# Designing a minibinder for a bacterial cyclic nucleotide-binding domain-containing protein

Target sequence: MTTIDLFANAKDFEIIPEGQVIFAQGGIADHMYVVIEGEVEIFIDGKLLDTTSAGGIVGEMALIYSTPRSATAIAKTECKLVPVDQKRFNFLVQQTPNFAINVMKIMVERIRKLDALVLSH

Starting binder sequence: SALRKFLRIIERIAKENGLEDPADLLLLFLLAYADEEERDRVIEEFSRVFGKKKAERIKRILENDPEFRRYAREFRRIIRRYLY

Structure prediction before any mutation:
């Protein structure tokens, strides 16, 4: 079961226009977001780091660790996002094994991209 | 690679300690990336998910693993800035 399948019928989605900031580096984290449709660009210190599309998540680390946003997320295209606060995150982890699995897969994929980009040795 | 070694260490720890439930694995994963303050926050939240005893047990398993202790700081320094 994919992340999109878990949130396919969510009623609390948000539509974010192309070019709009979803969250800014240094900001307070109240939610993470599941990307249902569209593409989200991630910037750290003004540099494009990654692009996340349907099935991805953004902003989970600042939510989980209760730290300021480490990146700026901007809608590259119009996006359909599902916001997930800490309480909902905890519930999903407890009650929905596939959610926990999908979070881990996404984190591994981000790290694999890092491994591919950074290797100069 | 450093990432492959990190993932192998986490997988070994999980297997050796019978951590097969996705929530258990997620906690282990999140703790492995965390600094000490972040670990306290994650444990606080996961104590609400499945209880303090289990959360603290998983924390101790990770922190006491000699191979993890050897490589943990280097892995976190390199990897953590790309998680958002």
């Amino acid at each position: 079961m994919t992340t999109i399948d878990l949130f396919a019928n969510a009623k609390d989605f948000e539509i974010i226009p192309e070019g709009q900031v979803i969250f800014a580096q240094g900001g307070i984290a109240d939610h993470m977001y599941v990307v249902i449709e569209g593409e989200v660009e991630i910037f750290i210190d003004g540099k494009l780091l990654d692009t996340t599309s349907a099935g991805g998540i953004v902003g989970e680390m600042a939510l989980i660790y209760s730290t300021p946003r480490s990146a700026t997320a901007i809608a590259k295209t119009e996006c359909k996002l599902v916001p997930v606060d800490q309480k909902r995150f905890n519930f999903l982890v407890q009650q929905t094994p596939n959610f926990a699995i999908n979070v881990m897969k996404i984190m591994v994929e981000r790290i694999r991209k890092l491994d591919a980009l950074v290797l100069s040795h | 690679s450093a990432l492959r070694k990190f993932l192998r260490i986490i997988e070994r720890i999980a297997k050796e300690n019978g951590l097969e439930d996705p929530a258990d694995l997620l906690l282990l994963f999140l703790l492995a990336y965390a600094d000490e303050e972040e670990r306290d926050r994650v444990i606080e939240e996961f104590s609400r998910v499945f209880g303090k005893k289990k959360a603290e047990r998983i924390k101790r398993i990770l922190e006491n693993d000699p191979e993890f202790r050897r490589y943990a700081r280097e892995f976190r320094r390199i990897i953590r800035r790309y998680l958002y």

All structures and outcomes here are computed rather than measured, so every statement about binding is a prediction from a modelled interface.

## Round 1

Q: Binder Leu25, in helix 2, rests on target Met104, while loop residue Leu83 touches target Met61 and hydrogen-bonds through its backbone to Ser70. What do Leu25Ile and Leu83Arg do?

A: The variant is far less likely to bind, by the model, so the starting design remains the running best. No reliable pose emerges. A charged arginine may suit the greasy Met61 surface poorly, but either replacement could be responsible.

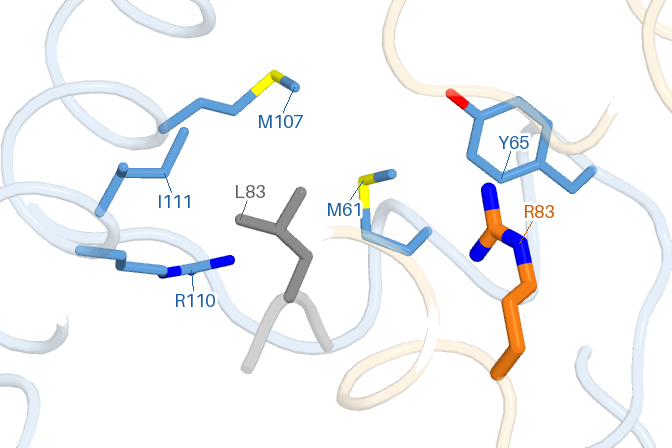
Leu83Arg, laid onto the earlier pose near target Met61, Met107 and Ile111, with the old side chain gray, the new one orange and target residues blue. Dashes in these pictures mark polar contacts in a single prediction; the text counts only contacts that most of the models share.

## Round 2

Q: Binder Tyr33, in helix 2, lies against target Met107 and Ile111. Val49, in helix 3, meets target Asn90 and Gln94. How do Tyr33Phe and Val49Ile fare?

A: They come out far ahead in the prediction, and both enter the running best. Phe33 stays on Met107, while Ile49 adds target Val93 and keeps a backbone hydrogen bond to Gln94. Dropping a hydroxyl and adding a carbon probably suit these nonpolar patches, though their contributions cannot be separated.

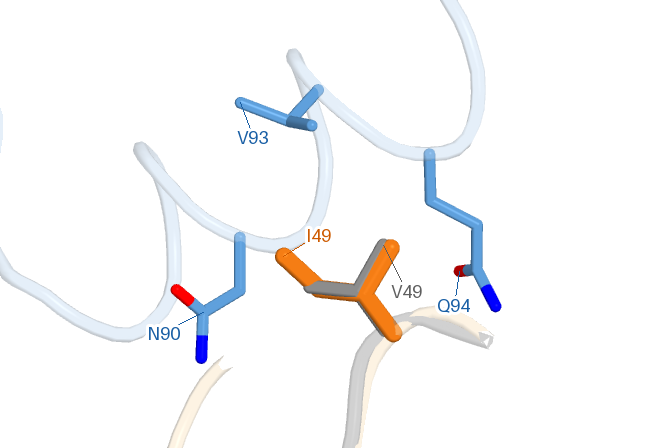
Val49Ile beside target Asn90, Val93 and Gln94.

## Round 3

Q: Binder Pro22, in helix 2, sits on target Pro97 and Ile101, and Ile49 covers target Asn90, Val93 and Gln94. What follows from Pro22Asn and Ile49His?

A: The pair is computed to be strongly unfavorable and is dropped. Asn22 trades its packing for a hydrogen bond to the Pro97 backbone, and His49 loses Val93. Polar groups seem poor substitutes for these hydrophobic contacts.

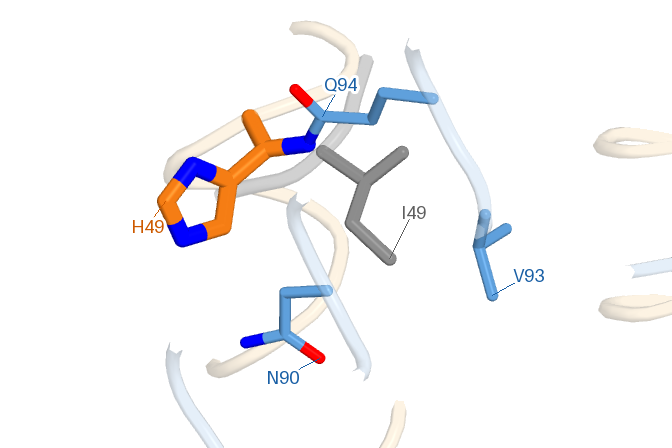
Ile49His with target Asn90, Val93 and Gln94.

## Round 4

Q: Binder Pro22 touches target Pro97 and Ile101, and Phe29, in helix 2, lies on target Met104 and Val108. What about Pro22Ala with Phe29Tyr?

A: This variant falls far behind in the prediction and is set aside. Both new residues keep the same partners, so their contacts explain little. Burying a hydroxyl or losing proline's rigidity could be costly.

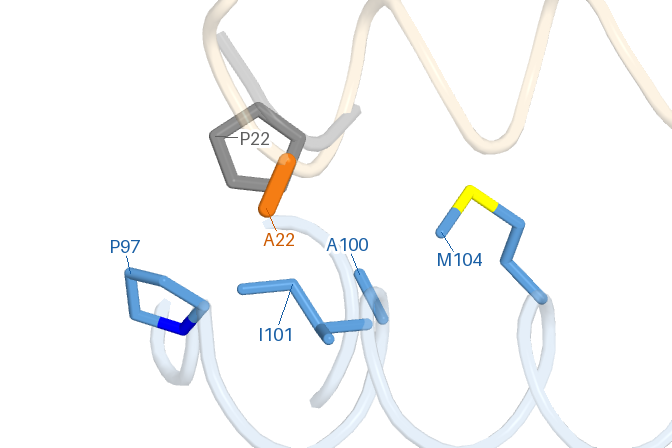
Pro22Ala near target Pro97, Ala100, Ile101 and Met104.

## Round 5

Q: Binder Ala34, in a loop, touches target Tyr65. The terminal Tyr84 nestles against target Ile42 and Val58, hydrogen-bonds to Asp50, Thr52 and Arg110, and pairs backbones with Gly59. What happens with Ala34Phe and Tyr84Ala?

A: Binding becomes much less likely, by the model, and neither is kept. The binder shifts, Phe34 adds target Ile64, and Ala84 makes no lasting contact. Emptying the tyrosine's pocket is a plausible cause, although the bulkier Phe34 may contribute.

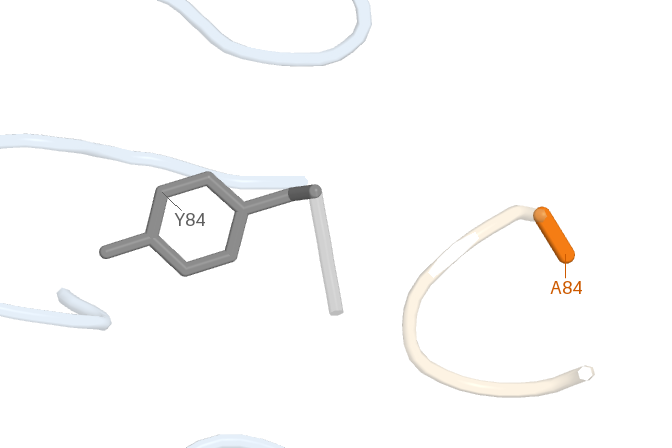
Tyr84Ala, with the old binder laid onto the new pose and no target residue near enough to draw.

## Round 6

Q: Binder Phe29 rests on target Met104 and Val108, and Glu38, in helix 3, on target Tyr65. How does the model judge Phe29Tyr with Glu38His?

A: It computes them to be highly unfavorable, and the running best stands. The pose shifts, His38 meets target Thr67 instead, and binder Leu7 loses target Val108. Tyr29 keeps its partners, but a second large setback involving it suggests that its hydroxyl is unwelcome.

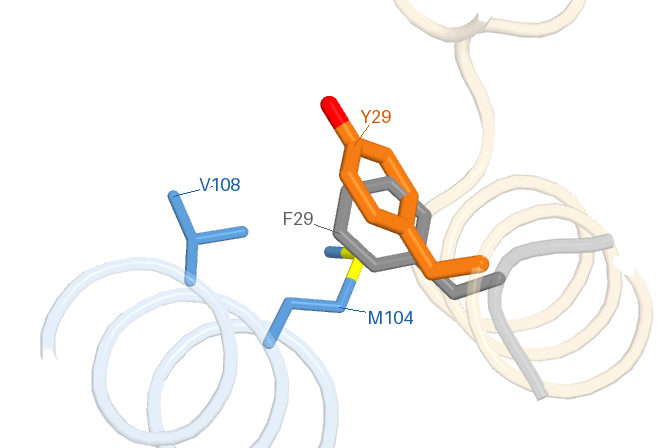
Phe29Tyr against target Met104 and Val108.

## Round 7

Q: Binder Ile49 covers target Asn90, Val93 and Gln94, while Tyr84 hydrogen-bonds to target Asp50, Thr52 and Arg110. Where do Ile49Tyr and Tyr84Val leave the design?

A: Far behind in the prediction, so both are discarded. Tyr49 loses Val93. Val84 touches target Ile42 and Ala71 and bonds to the Gly59 and Glu60 backbones, but its side chain cannot hydrogen-bond. Either loss could account for the drop.

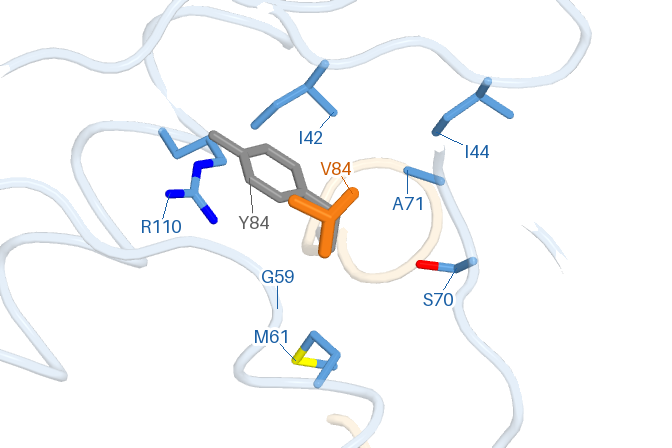
Tyr84Val among target Ile42, Gly59, Ala71 and Arg110.

## Round 8

Q: Binder Arg48, in helix 3, grazes target Gln94, and Leu83 now lies among target Met61, Met107 and Ile111. What comes of Arg48Glu and Leu83Phe?

A: By the model, the variant is much less likely to bind, and it goes no further. Glu48 only brushes target Asn90. Phe83 keeps leucine's partners and adds target Arg110 and a backbone hydrogen bond to Ser70. These contacts do not explain the result, though ring bulk or the charge reversal might.

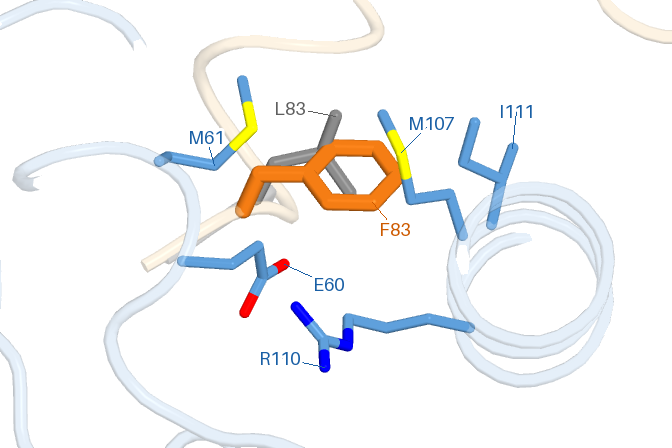
Leu83Phe among target Met61, Met107, Arg110 and Ile111.

## Round 9

Q: Binder Leu3, in helix 1, leans on target Ile111 and Arg112, and Tyr84 fills its pocket by target Ile42, Asp50 and Arg110. What is the effect of Leu3Trp and Tyr84Trp?

A: The pair comes out behind in the prediction and is not retained. Trp3 gains a hydrogen bond to target Asp115. Trp84 still packs in the pocket but loses tyrosine's hydrogen bonds, suggesting that an aromatic ring alone is not enough.

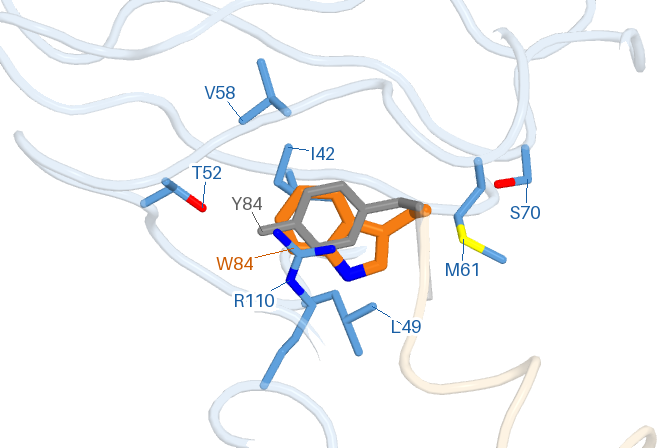
Tyr84Trp among target Ile42, Thr52, Val58 and Arg110.

## Round 10

Q: In binder helix 2, Ala23 skims target Val93 and Ala100, while Leu30 contacts target Ile64, Tyr65 and Met107. How do Ala23Ile and Leu30Ile perform?

A: They are computed to be very unfavorable, leaving the running best unchanged. The model finds no trustworthy pose. Isoleucine may crowd position 23 or fit position 30 poorly, but no contacts are available to decide.

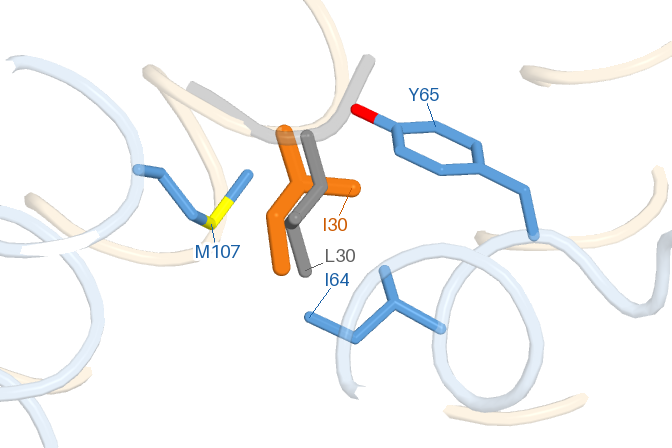
Leu30Ile near target Ile64, Tyr65 and Met107.

## Round 11

Q: Binder Leu30 touches target Ile64, Tyr65 and Met107. Glu45, in helix 3, meets target Gln86 and hydrogen-bonds to Asn90. What do Leu30Val and Glu45Lys bring?

A: The prediction is about level, and neither is adopted. Val30 loses Met107, while Lys45 hydrogen-bonds to target Ser66, Gln86 and the Leu63 backbone. A loss and a gain may cancel, or both may matter little.

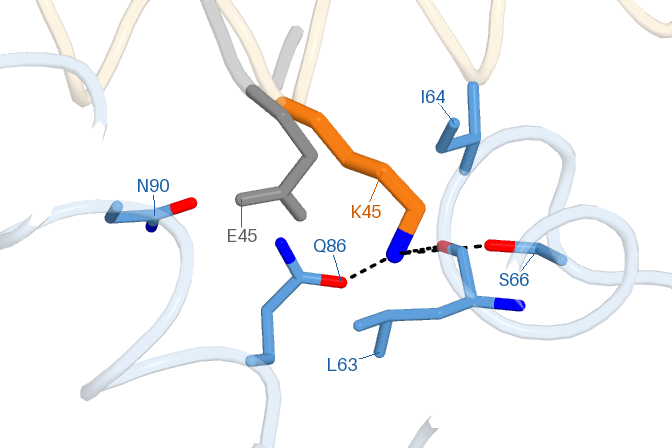
Glu45Lys with target Leu63, Ile64, Ser66, Gln86 and Asn90.

## Round 12

Q: Binder Ala34 touches target Tyr65, and Phe46, in helix 3, touches target Val93. What results from Ala34Val and Phe46Ala?

A: The design is far less likely to bind, by the model, and is rejected. It has no dependable pose. Valine might crowd Tyr65, or removing the phenyl ring might loosen the binder's own packing.

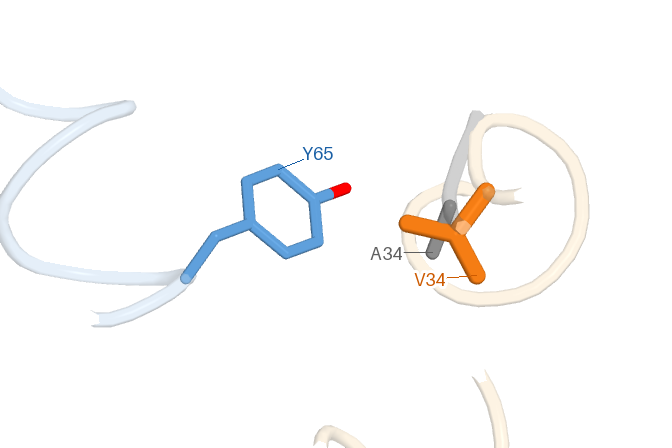
Ala34Val beside target Tyr65.

## Round 13

Q: Binder Ala32, in helix 2, has no lasting target contact, and Glu45 meets target Gln86 and Asn90. How do Ala32Gly and Glu45Lys turn out?

A: This pair comes out ahead in the prediction, and both join the running best. Gly32 remains off the target. Lys45 lies along target Ile64 and hydrogen-bonds to Ser66, Gln86 and the Leu63 backbone, while binder Arg41 bonds to the target Tyr65 backbone. Lysine's long reach and donor tip plausibly suit these oxygens, but an indirect effect of glycine is also possible.

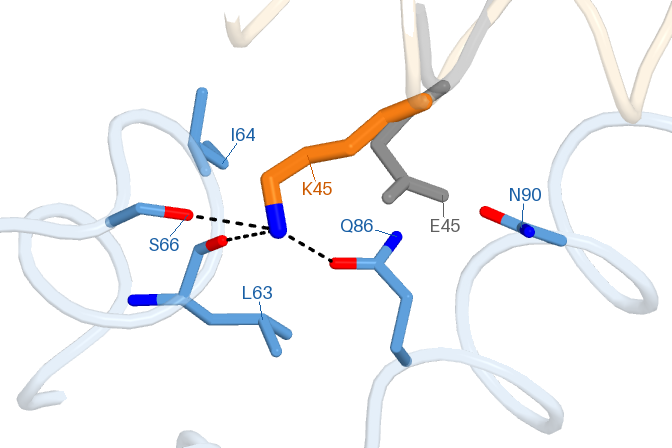
Glu45Lys near target Leu63, Ile64, Ser66, Gln86 and Asn90.

## Round 14

Q: Binder Leu30 sits against target Ile64, Tyr65 and Met107, and Phe46 now only grazes target Val93. What do Leu30Met and Phe46Tyr change?

A: Together they are computed to be markedly unfavorable, and neither survives. Met30 packs against Ile64 alone. Tyr46 hydrogen-bonds to target Gln86 and the Ile64 backbone, but binder Lys45 loses Ile64 and Ile49 loses Val93. The new bonds may come at the expense of neighboring packing.

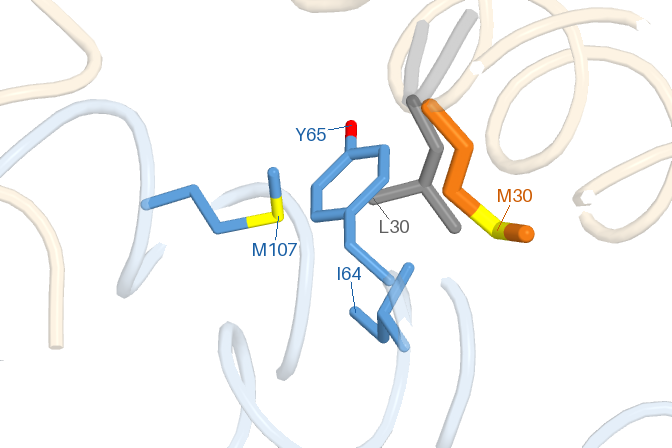
Leu30Met beside target Ile64, Tyr65 and Met107.

## Round 15

Q: Binder Leu7, in helix 1, touches target Val108, and Leu83 spans target Met61, Met107 and Ile111. What happens with Leu7Ile and Leu83Ala?

A: The model rates the variant less likely to bind, so the running best holds. Ile7 keeps Val108. Ala83 keeps Met61 and gains a backbone bond to target Ser70 but loses Met107 and Ile111, probably leaving this hydrophobic site underfilled.

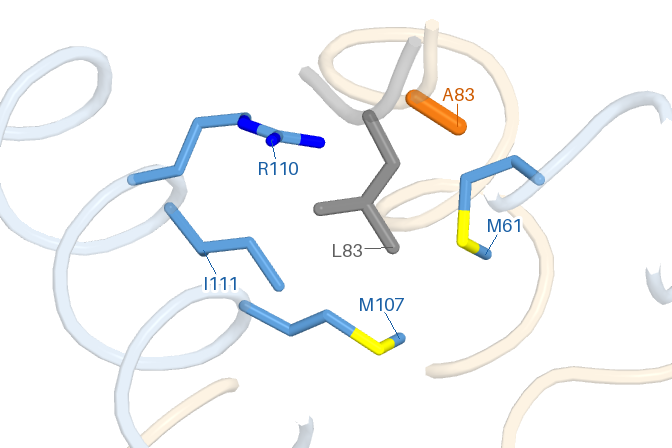
Leu83Ala with target Met61, Met107, Arg110 and Ile111.

## Round 16

Q: Binder Arg48 brushes target Asn90, and Tyr82, in helix 5, lies along target Ile111, Leu114, Asp115 and Val118. How do Arg48His and Tyr82Trp compare?

A: They are roughly even with the running best in the prediction and are not taken up. His48 stays peripheral. Trp82 reaches target Ile44, Met61 and Met107 and hydrogen-bonds to Ser70, while binder Leu83 gives up Met107 and Ile111. The tryptophan seems to redistribute packing with no net gain.

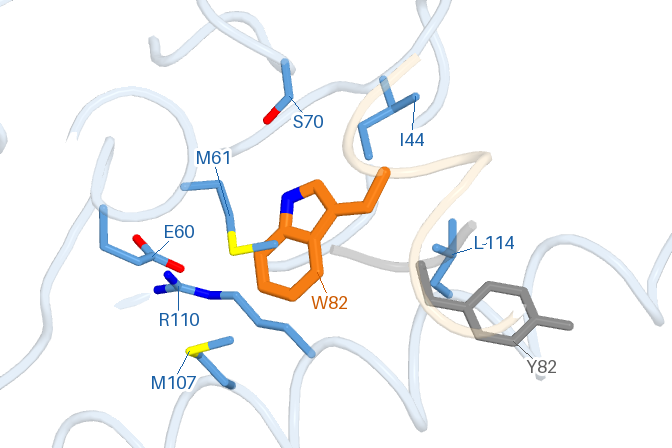
Tyr82Trp, with the old binder laid onto the new pose, near target Ile44, Met61, Ser70, Met107 and Leu114.

## Round 17

Q: Binder Lys45 hydrogen-bonds to target Leu63, Ser66 and Gln86, while binder Ile61, in helix 4, makes no steady target contact. What about Lys45Glu with Ile61Leu?

A: Binding is about as likely as before, by the model, and the running best is kept. Glu45 regains its bond to target Asn90, and Leu61 stays off the interface. Either polar network appears workable, which cautions against crediting lysine alone for round 13.

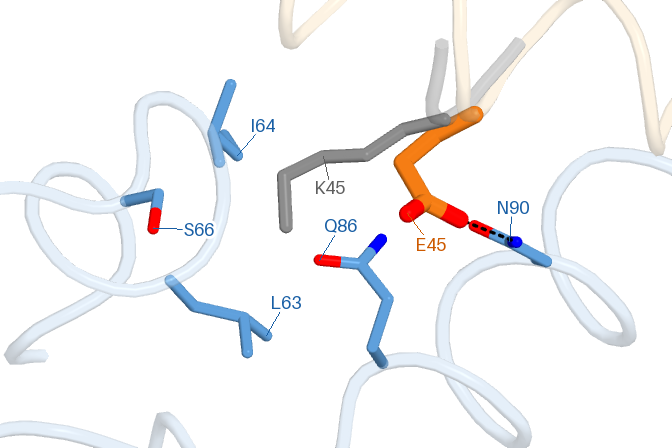
Lys45Glu with target Leu63, Ser66, Gln86 and Asn90.

## Round 18

Q: Binder Val42, in helix 3, touches target Tyr65, and Tyr82 covers target Ile111, Leu114, Asp115 and Val118. What follows from Val42Ala and Tyr82Ser?

A: The computed effect is roughly neutral, and neither is carried forward. Ala42 still meets Tyr65, and Ser82 retains Ile111 and Leu114. With tryptophan also tolerated, position 82 seems not to depend on side-chain size.

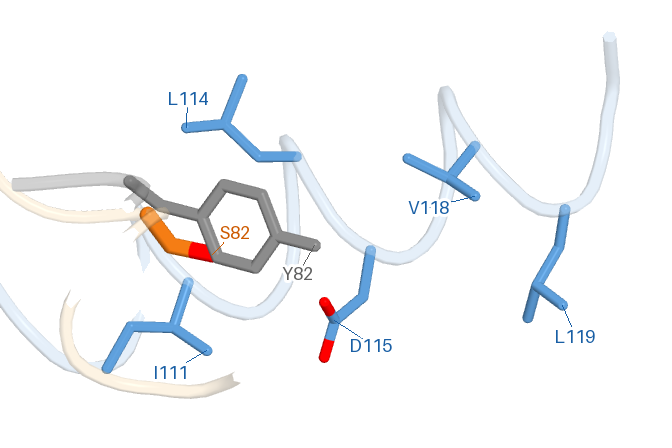
Tyr82Ser beside target Ile111, Leu114, Asp115 and Val118.

## Round 19

Q: Binder Pro22 rests on target Pro97 and Ile101, and Lys45 bonds to target Leu63, Ser66 and Gln86. How do Pro22Ile and Lys45Thr fare?

A: They fall behind in the prediction and are left out. Ile22 adds target Ala100, but Thr45 makes only glancing contact with target Gln86 and Asn90. Threonine is probably too short for either polar network, though losing proline may also count.

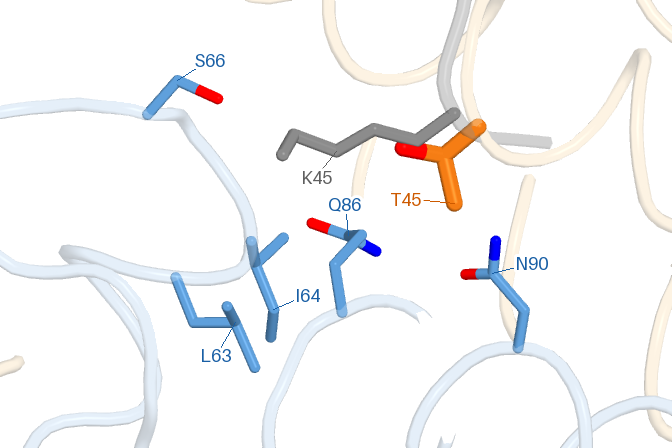
Lys45Thr near target Leu63, Ser66, Gln86 and Asn90.

## What the predictions favor

The best design overall comes from round 13 and carries Ala32Gly, Tyr33Phe, Glu45Lys and Val49Ile. It is far more likely to bind than the start, by the model, and its predicted interface is confident.

Final binder sequence: SALRKFLRIIERIAKENGLEDPADLLLLFLLGFADEEERDRVIEKFSRIFGKKKAERIKRILENDPEFRRYAREFRRIIRRYLY

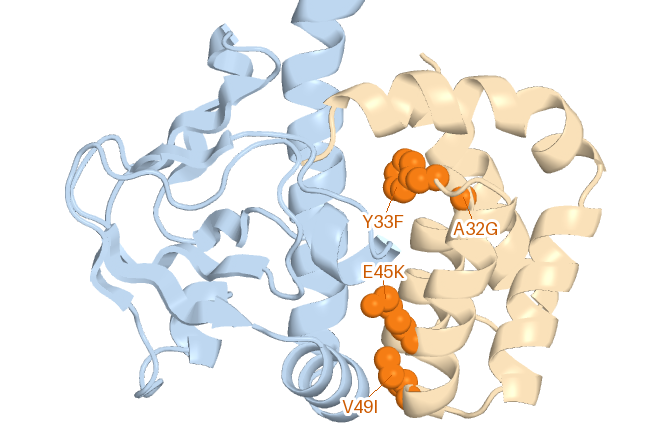
The final complex, with the target pale blue, the binder pale orange and side chains that differ from the start as orange spheres.

Because replacements came in pairs, preferences at single positions are inferences. The predictions favor nonpolar binder side chains along the target's helical face: Pro22 on Pro97 and Ile101, Leu25, Leu26 and Phe29 around Met104, Leu3, Leu7 and Phe33 toward Val108 and Ile111, and Ile49 on Val93. Binder Leu30 and a small Ala34 suit target Tyr65, and a medium-sized Leu83 fits among target Met61, Met107 and Ile111.

Polar groups are favored where they find partners. Binder Tyr84 combines ring packing with hydrogen bonds to target Asp50, Thr52 and Arg110, and position 45 takes a long lysine or glutamate near target Gln86. Binder positions 42 and 82 look tolerant.

The predictions argue against replacing binder Tyr84, Leu83, Pro22 or Phe46, adding a hydroxyl at 29, enlarging 34, shortening 45, or putting a polar ring at 49. They also give no reason to trade close hydrophobic packing for extra hydrogen bonds.